Designing an antibody Fv against LolB

The site on the outer-membrane lipoprotein LolB, from Betaproteobacteria, poses a mixed chemical problem. Its strands and loops place small nonpolar residues beside charged ones, so a binder must cover greasy surface without burying charges that have no partner.

Target sequence: MIAPSAGLLRTLRRSAGLTASFVLLAGCAAPKMPTAPGVDSWNGRLALSVDSNPPQSYAAGFDLHGTPQAGELLLATPLGTTLATVSWVPGRAEMVQGDQTTRRQSLSELSTDIGGATVPVAALFDWLNGQATEVDGWQADLSRHAEGKITARRTVPLPKAELRLIFQP

Starting Fv: VH: EVKLQQSGAELARPGTSVKLSCKASGYTFKYDLDQWIKQRPGQGLEWIGAVIPDINFPRFSQKFKGKATLTADKSSSTAYMQLSSLSSEDSAVYFCARLDFENGSDDDDGIDYWGQGTSVTVSA VL: DIVMTQSQKFMSTSIGDRVSITCKASQNNKYSMAWYQQKPGQSPKLLIYSASKRHTGVPDRFIGSESGTDFTLTISNMQSEDLADYFCQQERLFRIAFGAGTKLELK

In silico complex, binder last:
């Protein structure tokens, strides 16, 4: 579960790393590579809006690998600078963002401790695979899934939140 | 007593493959993250990758993608690493190791169990 | 990936000395640190986890500490059995990084 932390919010809103000494080409999405059996691999962009006071919004590129039981989610700027990494295995989950690390015994516990809006990272695998699994108050709109777009919303518990994903189907 | 027993030394020719094993005993092979580490003679430790026995979820350092394949067999409590397209650079001692999450501590992340190491020598 | 730097590859010391081995992380993050001892022909042995906590059976003379991205292993009364290679390792589930190692030698 990805919940924005204060540091993650600050990092996602800053574009200080846009000075690239490099090849730009951020607009070219690589084809989805075949994964090993039982392991999903997805990449794209996400945006999270939280109807808090004050309202908060976050946007990043993402790379998601693994399964709900063990995996890794990488959030990055368009230039590829890592903003945050969430990693989990049975019995352990961790999120690193800037100079902050949060560790818990599960992905579910990790989400709860970050506060604010929580994103059910495990459910992302279902949504990306075209399954509208409901979890923790989140409901996914998969009507545009074939176009590589997902919108998921949570109205309870407060604050309300909306997650948008853009990926290659 | 927890023990990681690795397979015996390997002599191989360039261009071939070898498969190393690491058998765990003295605990349930359920929640462990099996790590593999390379050490060339007189050199430091290099992390190769990790695998979880119940889940086909191997992760590799960038250097070892395409060189190593990691698998595990829960029923025998054994993890495996296959090294392909061997060259002299692959001559090293290879360790398996694990993290123990069953104690429930959020801050106990040190690698506290290591196998004895398997020597691989690649020569023409 | 994070780079772990042990700037001294070798350190000369004497029995009874206080010696400090340093390890610097390339980024100021809150990942903690483990320290390992390795003697020739042996597997690494965990000494310190969570930057400062001694693993079971590790003598009190081994002291771990941290300040920002700087991590230090101190041996407060060097014994002959402490002549070994010492490695730092950033504690992560994946993408683990080890320092290149510091070898303690007698003067």
């Amino acid at each position: 579960m990805i919940a924005p932390s204060a540091g993650l919010l600050r990092t996602l809103r800053r574009s200080a790393g846009l000075t690239a000494s490099f090849v730009l080409l951020a607009g070219c999405a690589a084809p989805k590579m075949p994964t090993a059996p039982g392991v999903d691999s997805w990449n794209g962009r996400l945006a999270l809006s939280v109807d808090s006071n004050p309202p908060q919004s976050y946007a990043a590129g993402f790379d998601l690998h693994g399964t709900p039981q063990a995996g890794e989610l990488l959030l990055a700027t368009p230039l590829g600078t890592t903003l945050a990494t969430v990693s989990w295995v049975p019995g352990r989950a961790e999120m690193v963002q800037g100079d902050q690390t949060t560790r818990r015994q599960s992905l579910s516990e990790l989400s709860t401790d970050i506060g604010g809006a929580t994103v059910p990272v495990a459910a992302l695998f279902d949504w990306l695979n075209g399954q509208a699994t409901e979890v923790d108050g989140w409901q996914a709109d998969l009507s545009r899934h074939a176009e590589g777009k997902i919108t998921a919303r949570r109205t309870v518990p407060l604050p309300k939140a909306e997650l948008r994903l853009i990926f290659q189907p | 007593e927890v023990k990681l027993q690795q397979s015996g030394a390997e002599l191989a020719r360039p261009g071939t493959s070898v498969k190393l094993s690491c058998k765990a005993s003295g605990y349930t092979f359920k929640y462990d993250l099996d790590q593999w580490i390379k050490q060339r003679p007189g050199q430091g430790l290099e992390w190769i990758g990790a695998v979880i026995p119940d889940i086909n979820f191997p992760r590799f350092s960038q250097k070892f993608k395409g060189k190593a394949t990691l698998t595990a067999d829960k029923s025998s409590s054994t993890a495996y690493m296959q090294l392909s397209s061997l060259s002299s650079e692959d001559s090293a001692v290879y360790f398996c190791a694990r993290l123990d999450f069953e104690n429930g501590s959020d801050d106990d992340d040190g690698i506290d169990y290591w196998g004895q190491g398997t020597s691989v020598t690649v020569s023409a | 990936d994070i780079v772990m730097t042990q700037s001294q590859k070798f350190m000369s010391t004497s029995i009874g000395d206080r010696v400090s081995i340093t390890c610097k992380a390339s980024q100021n993050n809150k990942y903690s640190m483990a320290w390992y001892q390795q003697k020739p022909g042996q597997s690494p042995k965990l000494l310190i986890y969570s930057a400062s906590k001694r693993h079971t059976g590790v003598p009190d003379r081994f002291i771990g500490s941290e300040s920002g991205t700087d991590f230090t292993l101190t041996i407060s009364n060097m014994q002959s059995e402490d002549l070994a290679d010492y490695f730092c390792q950033q504690e992560r589930l994946f993408r683990i990084a080890f320092g290149a190692g510091t070898k303690l030698e007698l003067k």

Every structure and outcome here is a computer prediction, untested at the bench. Numbering runs sequentially along each chain, with no antibody scheme. Binder residues are labelled heavy or light, and each round is compared with the reference, the best design so far.

1. Light R92F puts an aromatic ring in place of a CDR-L3 arginine that only grazes target Glu94. Predicted affinity decreases sharply, and the starting design remains the reference. The variant has no reliable placement on the target. Losing a positive charge near the glutamate may matter, but so faint a contact hardly explains the size of the drop.

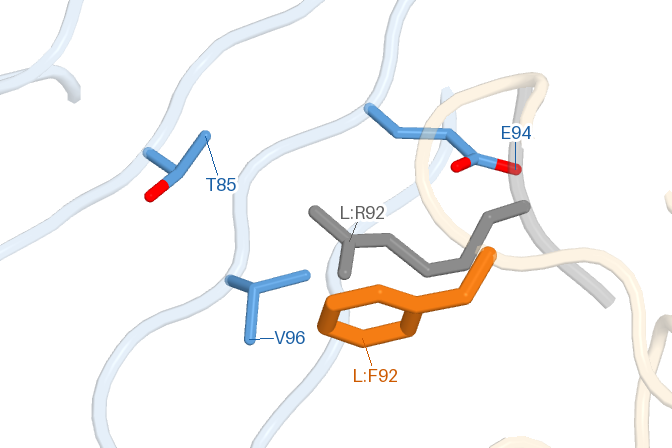
Light R92F near target Thr85, Glu94 and Val96, with the old side chain gray, the new one orange and target residues blue. These views use one predicted model apiece and draw its polar contacts as dashes; the text counts only contacts that most of the models share.

2. Light R92K+F94P changes the same arginine, along with a phenylalanine that lies against target Ser87 and Val89. The pair scores far below the reference, again without a trustworthy binding mode. Lysine keeps the charge, while proline removes the aromatic ring and constrains the backbone, but either substitution could be responsible.

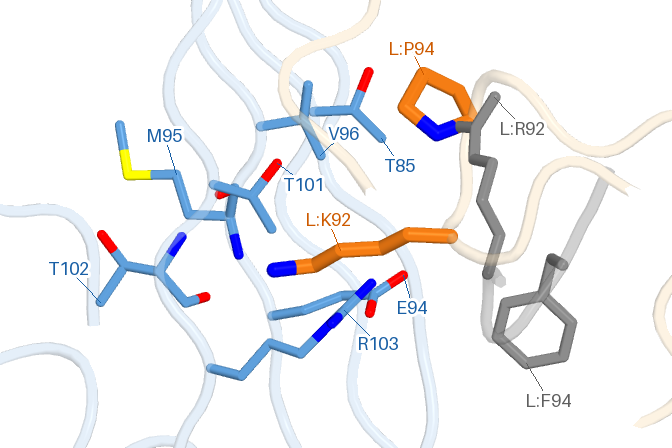
Light R92K+F94P laid onto the earlier pose, with target residues including Glu94, Val96 and Arg103.

3. Heavy F57H alters a CDR-H2 ring that covers target Val39, His65, Gly66, Ala70 and Gly71. This is expected to hurt badly, and it is dropped. No convincing complex emerges. The patch is largely small side chains and backbone, which probably suit a broad nonpolar ring better than the smaller, more polar imidazole.

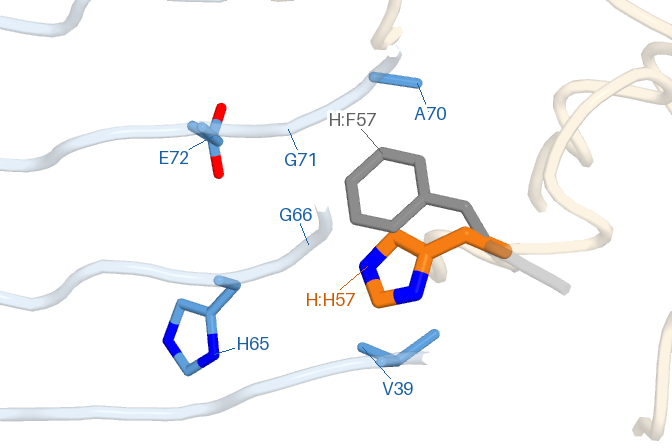
Heavy F57H laid onto the earlier pose, beside target Val39, His65, Gly66, Ala70 and Gly71.

4. Light L93I replaces a leucine that contacts target Ser87, Trp88, Val89, Arg92 and Glu94, with a backbone hydrogen bond to Glu94. Predicted affinity increases, and the variant becomes the reference. Isoleucine keeps the hydrogen bond and most of the packing, trading target Trp88 for Ala93. Branching closer to the backbone may fit these strands better.

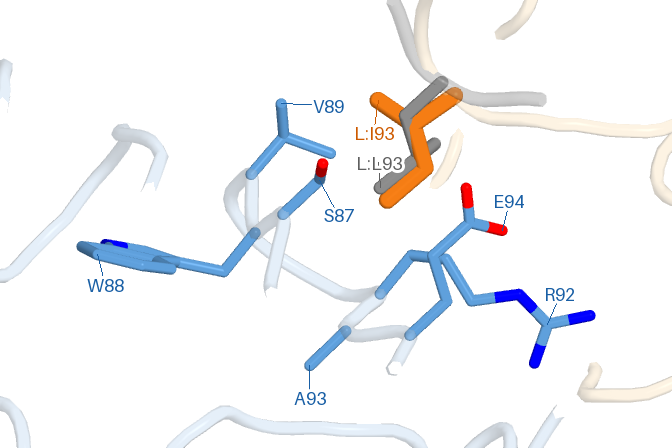
Light L93I among target Ser87, Trp88, Val89, Arg92, Ala93 and Glu94.

5. Heavy D106S changes a CDR-H3 aspartate that makes a backbone hydrogen bond to target Arg92. The variant scores about level with the reference and is not kept. Serine finds no lasting partner, and the backbone hydrogen bond between heavy Gly104 and target Gln105 also disappears. Apparently these bonds add little net benefit.

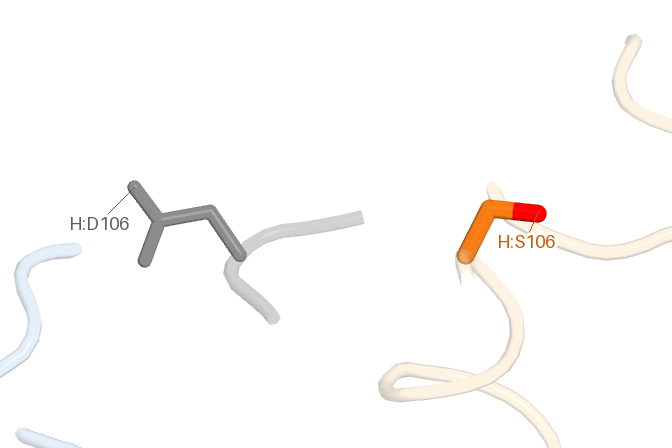
Heavy D106S, with the old binder laid onto the new pose and no target residue near enough to draw.

6. Heavy F101L+D106L replaces that aspartate, bonded to target Arg92, and a phenylalanine resting on target Val89, Gly91 and Arg92. The pair is expected to help, and both substitutions are carried forward. Heavy Leu101 still meets Val89 and Arg92, while heavy Leu106 reaches target Arg104 and Gln105. Heavy Ile55 gains target Gln69 and Pro90, although some light-chain contacts go. Leucine may exploit the carbon stretches of long polar side chains in a way serine cannot, but neither substitution is tested alone.

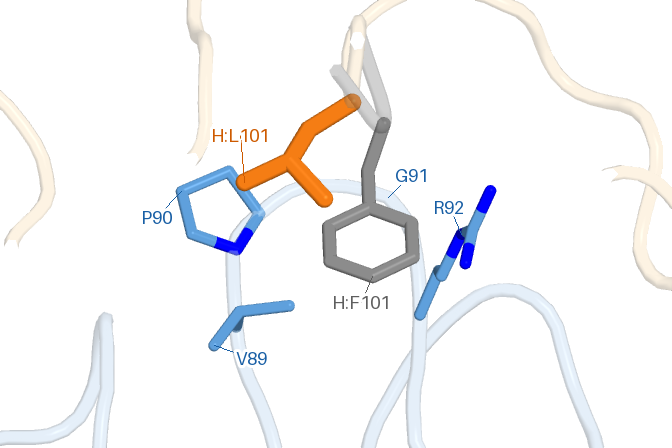
Heavy F101L beside target Val89, Pro90, Gly91 and Arg92.

7. This round combines heavy F57Y+D109L with light E91H. Heavy Phe57 covers the patch around target His65, heavy Asp109 brushes target Arg92 and Arg103, and light Glu91 forms a salt bridge with target Arg92. Predicted affinity decreases, so the reference stands. The binder shifts, with the tyrosine hydrogen bonding to target Asp40 and touching Thr67, while the other new residues make no persistent contact. Heavy Arg59 loses its salt bridge to target Glu72. The new hydroxyl may draw the ring off its patch, though the lost charge pairs could matter as much.

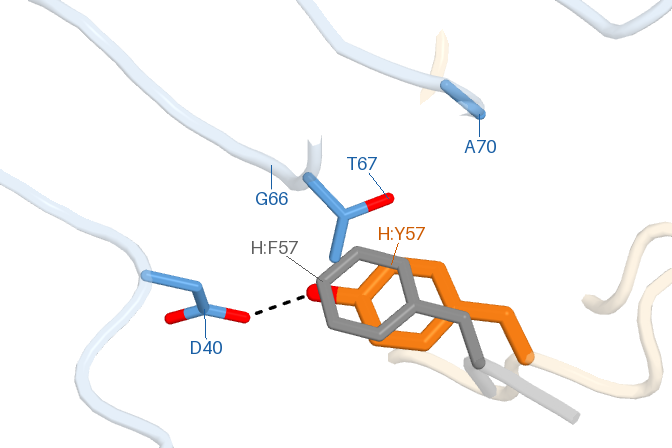
Heavy F57Y near target Asp40, Gly66, Thr67 and Ala70, with the old binder laid onto the new pose.

8. Heavy N103S+D108N+D109L reworks CDR-H3. Heavy Asn103 has no stable partner, Asp108 makes a backbone hydrogen bond to target Arg92, and heavy Asp109 skims target Arg92 and Arg103. The set scores above the reference and replaces it. Both the serine and the new asparagine make backbone hydrogen bonds to target Arg92, as does heavy Asp100, and the leucine leans against it. Light Glu91 regains a backbone bond to target Arg103. Target Arg92 may be better served by a closely wrapped loop than by extra nearby acids. D109L also appears in round 7, so it is at least tolerable in suitable company.

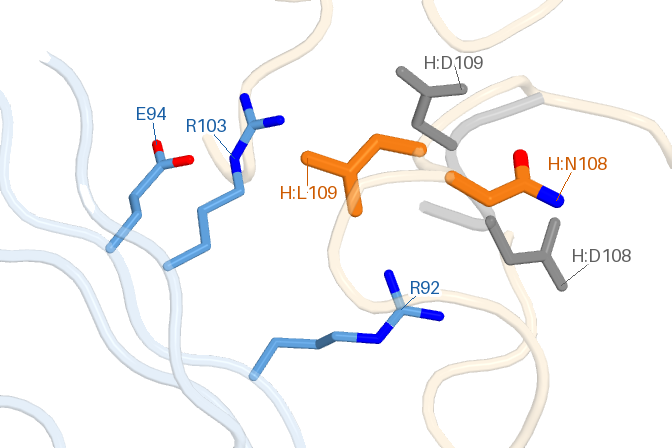
Heavy D108N+D109L with target Arg92, Glu94 and Arg103.

9. Light I93H+F94K+R95K changes a run of CDR-L3. The isoleucine spans target Ser87, Val89 and Arg92 through Glu94, the phenylalanine contacts target Glu72, Ser87 and Val89, and the arginine pairs with Glu72. Predicted affinity decreases steeply, and none is kept. In a shifted pose, histidine touches target Val96, light Lys94 hydrogen bonds to target Ser87, and light Lys95 does not maintain the salt bridge. Losing nonpolar cover and a charge pair together is a plausible cause.

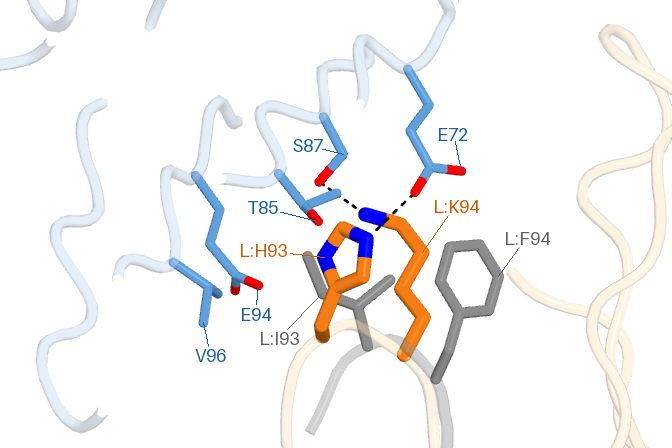
Light I93H+F94K near target Glu72, Ser87, Glu94 and Val96, with the old binder laid onto the new pose.

10. Heavy I52V shortens a CDR-H2 side chain that sits on target Val89. The trim is expected to help, and it enters the reference. Valine contacts both Val89 and Pro90 of the target, heavy Tyr31 gains target Gly91, and heavy Arg59 now rests against and hydrogen bonds to target His65. A few contacts are lost, including that of heavy Ile55 with Pro90. The smaller residue probably lets its neighbours settle more closely.

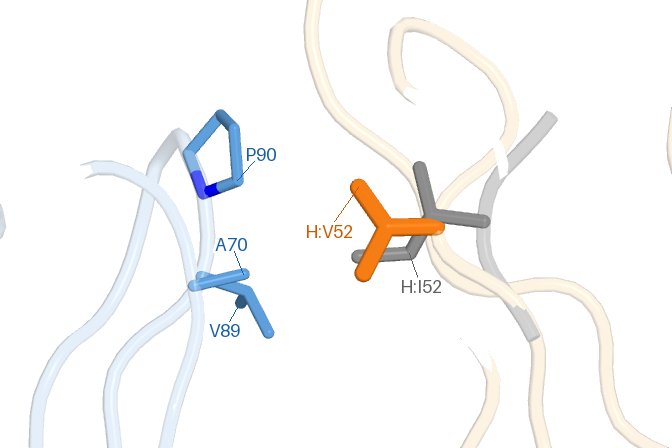
Heavy I52V beside target Ala70, Val89 and Pro90.

11. Heavy L109M comes with light S32Y+F94T. The leucine now lies against target Arg103, the serine hydrogen bonds to that arginine, and the phenylalanine covers target Glu72, Ser87 and Val89. The combination scores far below the reference. Methionine contacts target Arg92, tyrosine touches Arg103 without the hydrogen bond, and threonine hydrogen bonds to Glu72 but gives up the ring's packing. The salt bridge from heavy Asp107 to target Arg103 also goes. Both the missing ring and the lost polar contacts are likely contributors.

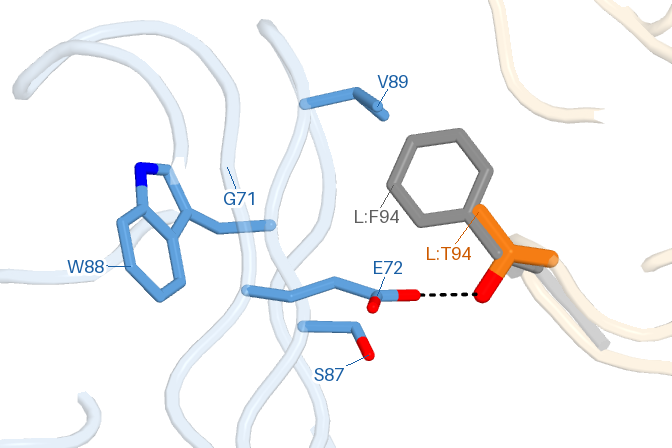
Light F94T with target Gly71, Glu72, Ser87, Trp88 and Val89.

12. Heavy F57Y+D107N is paired with light E91H. Heavy Phe57 occupies its usual patch, while heavy Asp107 and light Glu91 make backbone hydrogen bonds to target Arg103, the aspartate adding a salt bridge. These changes are expected to hurt greatly and are discarded. The binder adopts a different pose, with tyrosine on target Pro34, Thr67 and Asp40, asparagine on target Thr85, Val96 and Ser87, and histidine without a regular partner. F57Y and E91H also accompany a displaced binder in round 7, which casts suspicion on them without separating them. Neutralizing heavy Asp107 may add to the damage.

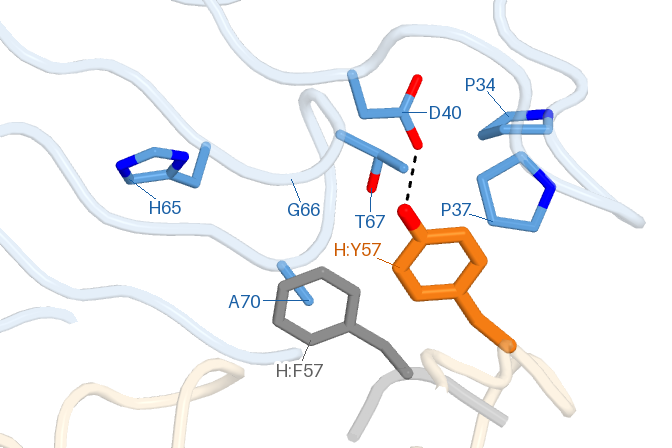
Heavy F57Y with target residues including Pro34, Asp40, His65 and Thr67.

13. Heavy L101F+L106N comes with light F94S. Both leucines lie against target Arg92 and make backbone hydrogen bonds to it, heavy Leu106 also reaches target Arg104 and Gln105, and light Phe94 covers target Glu72, Ser87 and Val89. Predicted affinity decreases by a wide margin, leaving the reference unchanged. The variant cannot be placed with any certainty. Swapping nonpolar contacts for small polar groups on both chains may be the cause, though the restored heavy Phe101 could contribute.

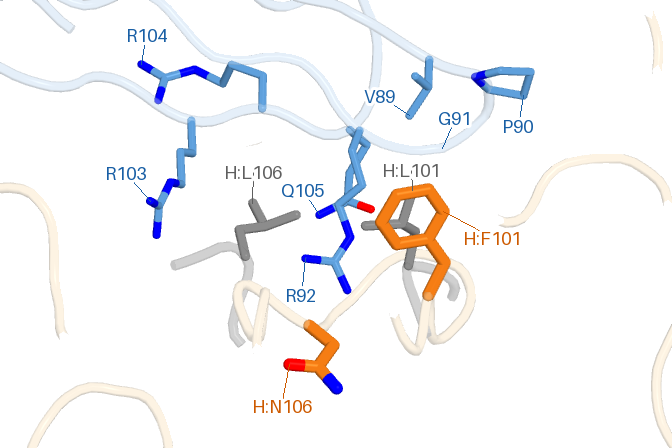
Heavy L101F+L106N with target residues including Val89, Arg92, Arg104 and Gln105.

14. Heavy D54Y+F57R is combined with light I93M. The aspartate only just reaches target Met33, the phenylalanine covers the patch around target His65, and the isoleucine spans the strands carrying target Val89 and Glu94. The variant scores below the reference and is not kept. In a shifted pose, tyrosine contacts target Val39, Thr67 and Ala70, while arginine touches target His65, hydrogen bonds to Ser41 and pairs with Asp63. Methionine keeps the backbone bond to Glu94 but slides toward target Thr85 and Val96. These gains apparently fail to repay the lost packing, including that of heavy Val52 on target Val89 and Pro90.

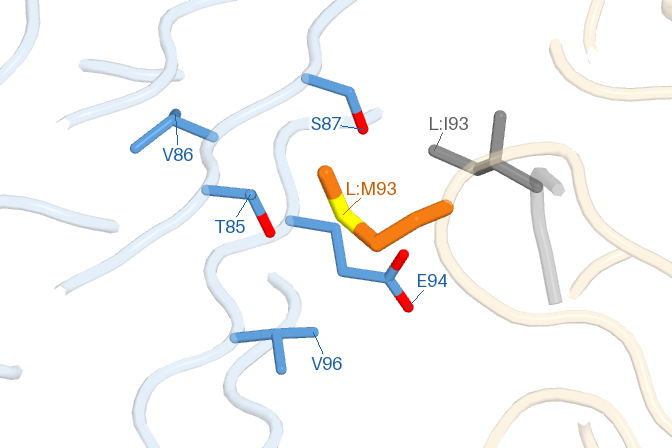
Light I93M near target Thr85, Val86, Ser87, Glu94 and Val96, with the old binder laid onto the new pose.

The best design overall is the reference from round 10, carrying heavy I52V+F101L+N103S+D106L+D108N+D109L and light L93I. It scores far above the start, and its interface is predicted with confidence.

Final Fv: VH: EVKLQQSGAELARPGTSVKLSCKASGYTFKYDLDQWIKQRPGQGLEWIGAVVPDINFPRFSQKFKGKATLTADKSSSTAYMQLSSLSSEDSAVYFCARLDLESGSLDNLGIDYWGQGTSVTVSA VL: DIVMTQSQKFMSTSIGDRVSITCKASQNNKYSMAWYQQKPGQSPKLLIYSASKRHTGVPDRFIGSESGTDFTLTISNMQSEDLADYFCQQERIFRIAFGAGTKLELK

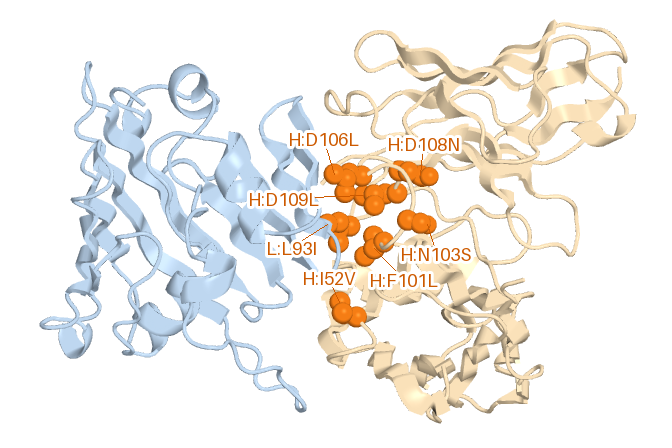
The whole final complex, with the target pale blue, the binder pale orange and side chains that differ from the start as orange spheres.

Against this site, the predictions favor compact nonpolar side chains around target Val89. Valine at heavy 52 and isoleucine at light 93 have the cleanest support, since each improves the design as a lone substitution. They also favor phenylalanine at heavy 57, over the patch around target His65, and at light 94, over target Ser87 and Val89, although light 94 is only ever changed in combination. In CDR-H3, the favored loop has leucines at heavy 101, 106 and 109 and wraps target Arg92 and Arg103 through Gln105 with packing and backbone hydrogen bonds. That evidence also comes from grouped substitutions.

Around this packing, the predictions favor keeping matched charges: heavy Arg59 and light Arg95 for target Glu72, light Arg92 for target Glu94, and heavy Asp107 for target Arg103, which light Ser32 and Glu91 also engage. They argue against polar replacements for either phenylalanine, against phenylalanine at light 92, and against new contacts bought by moving the binder off the surfaces it already fits.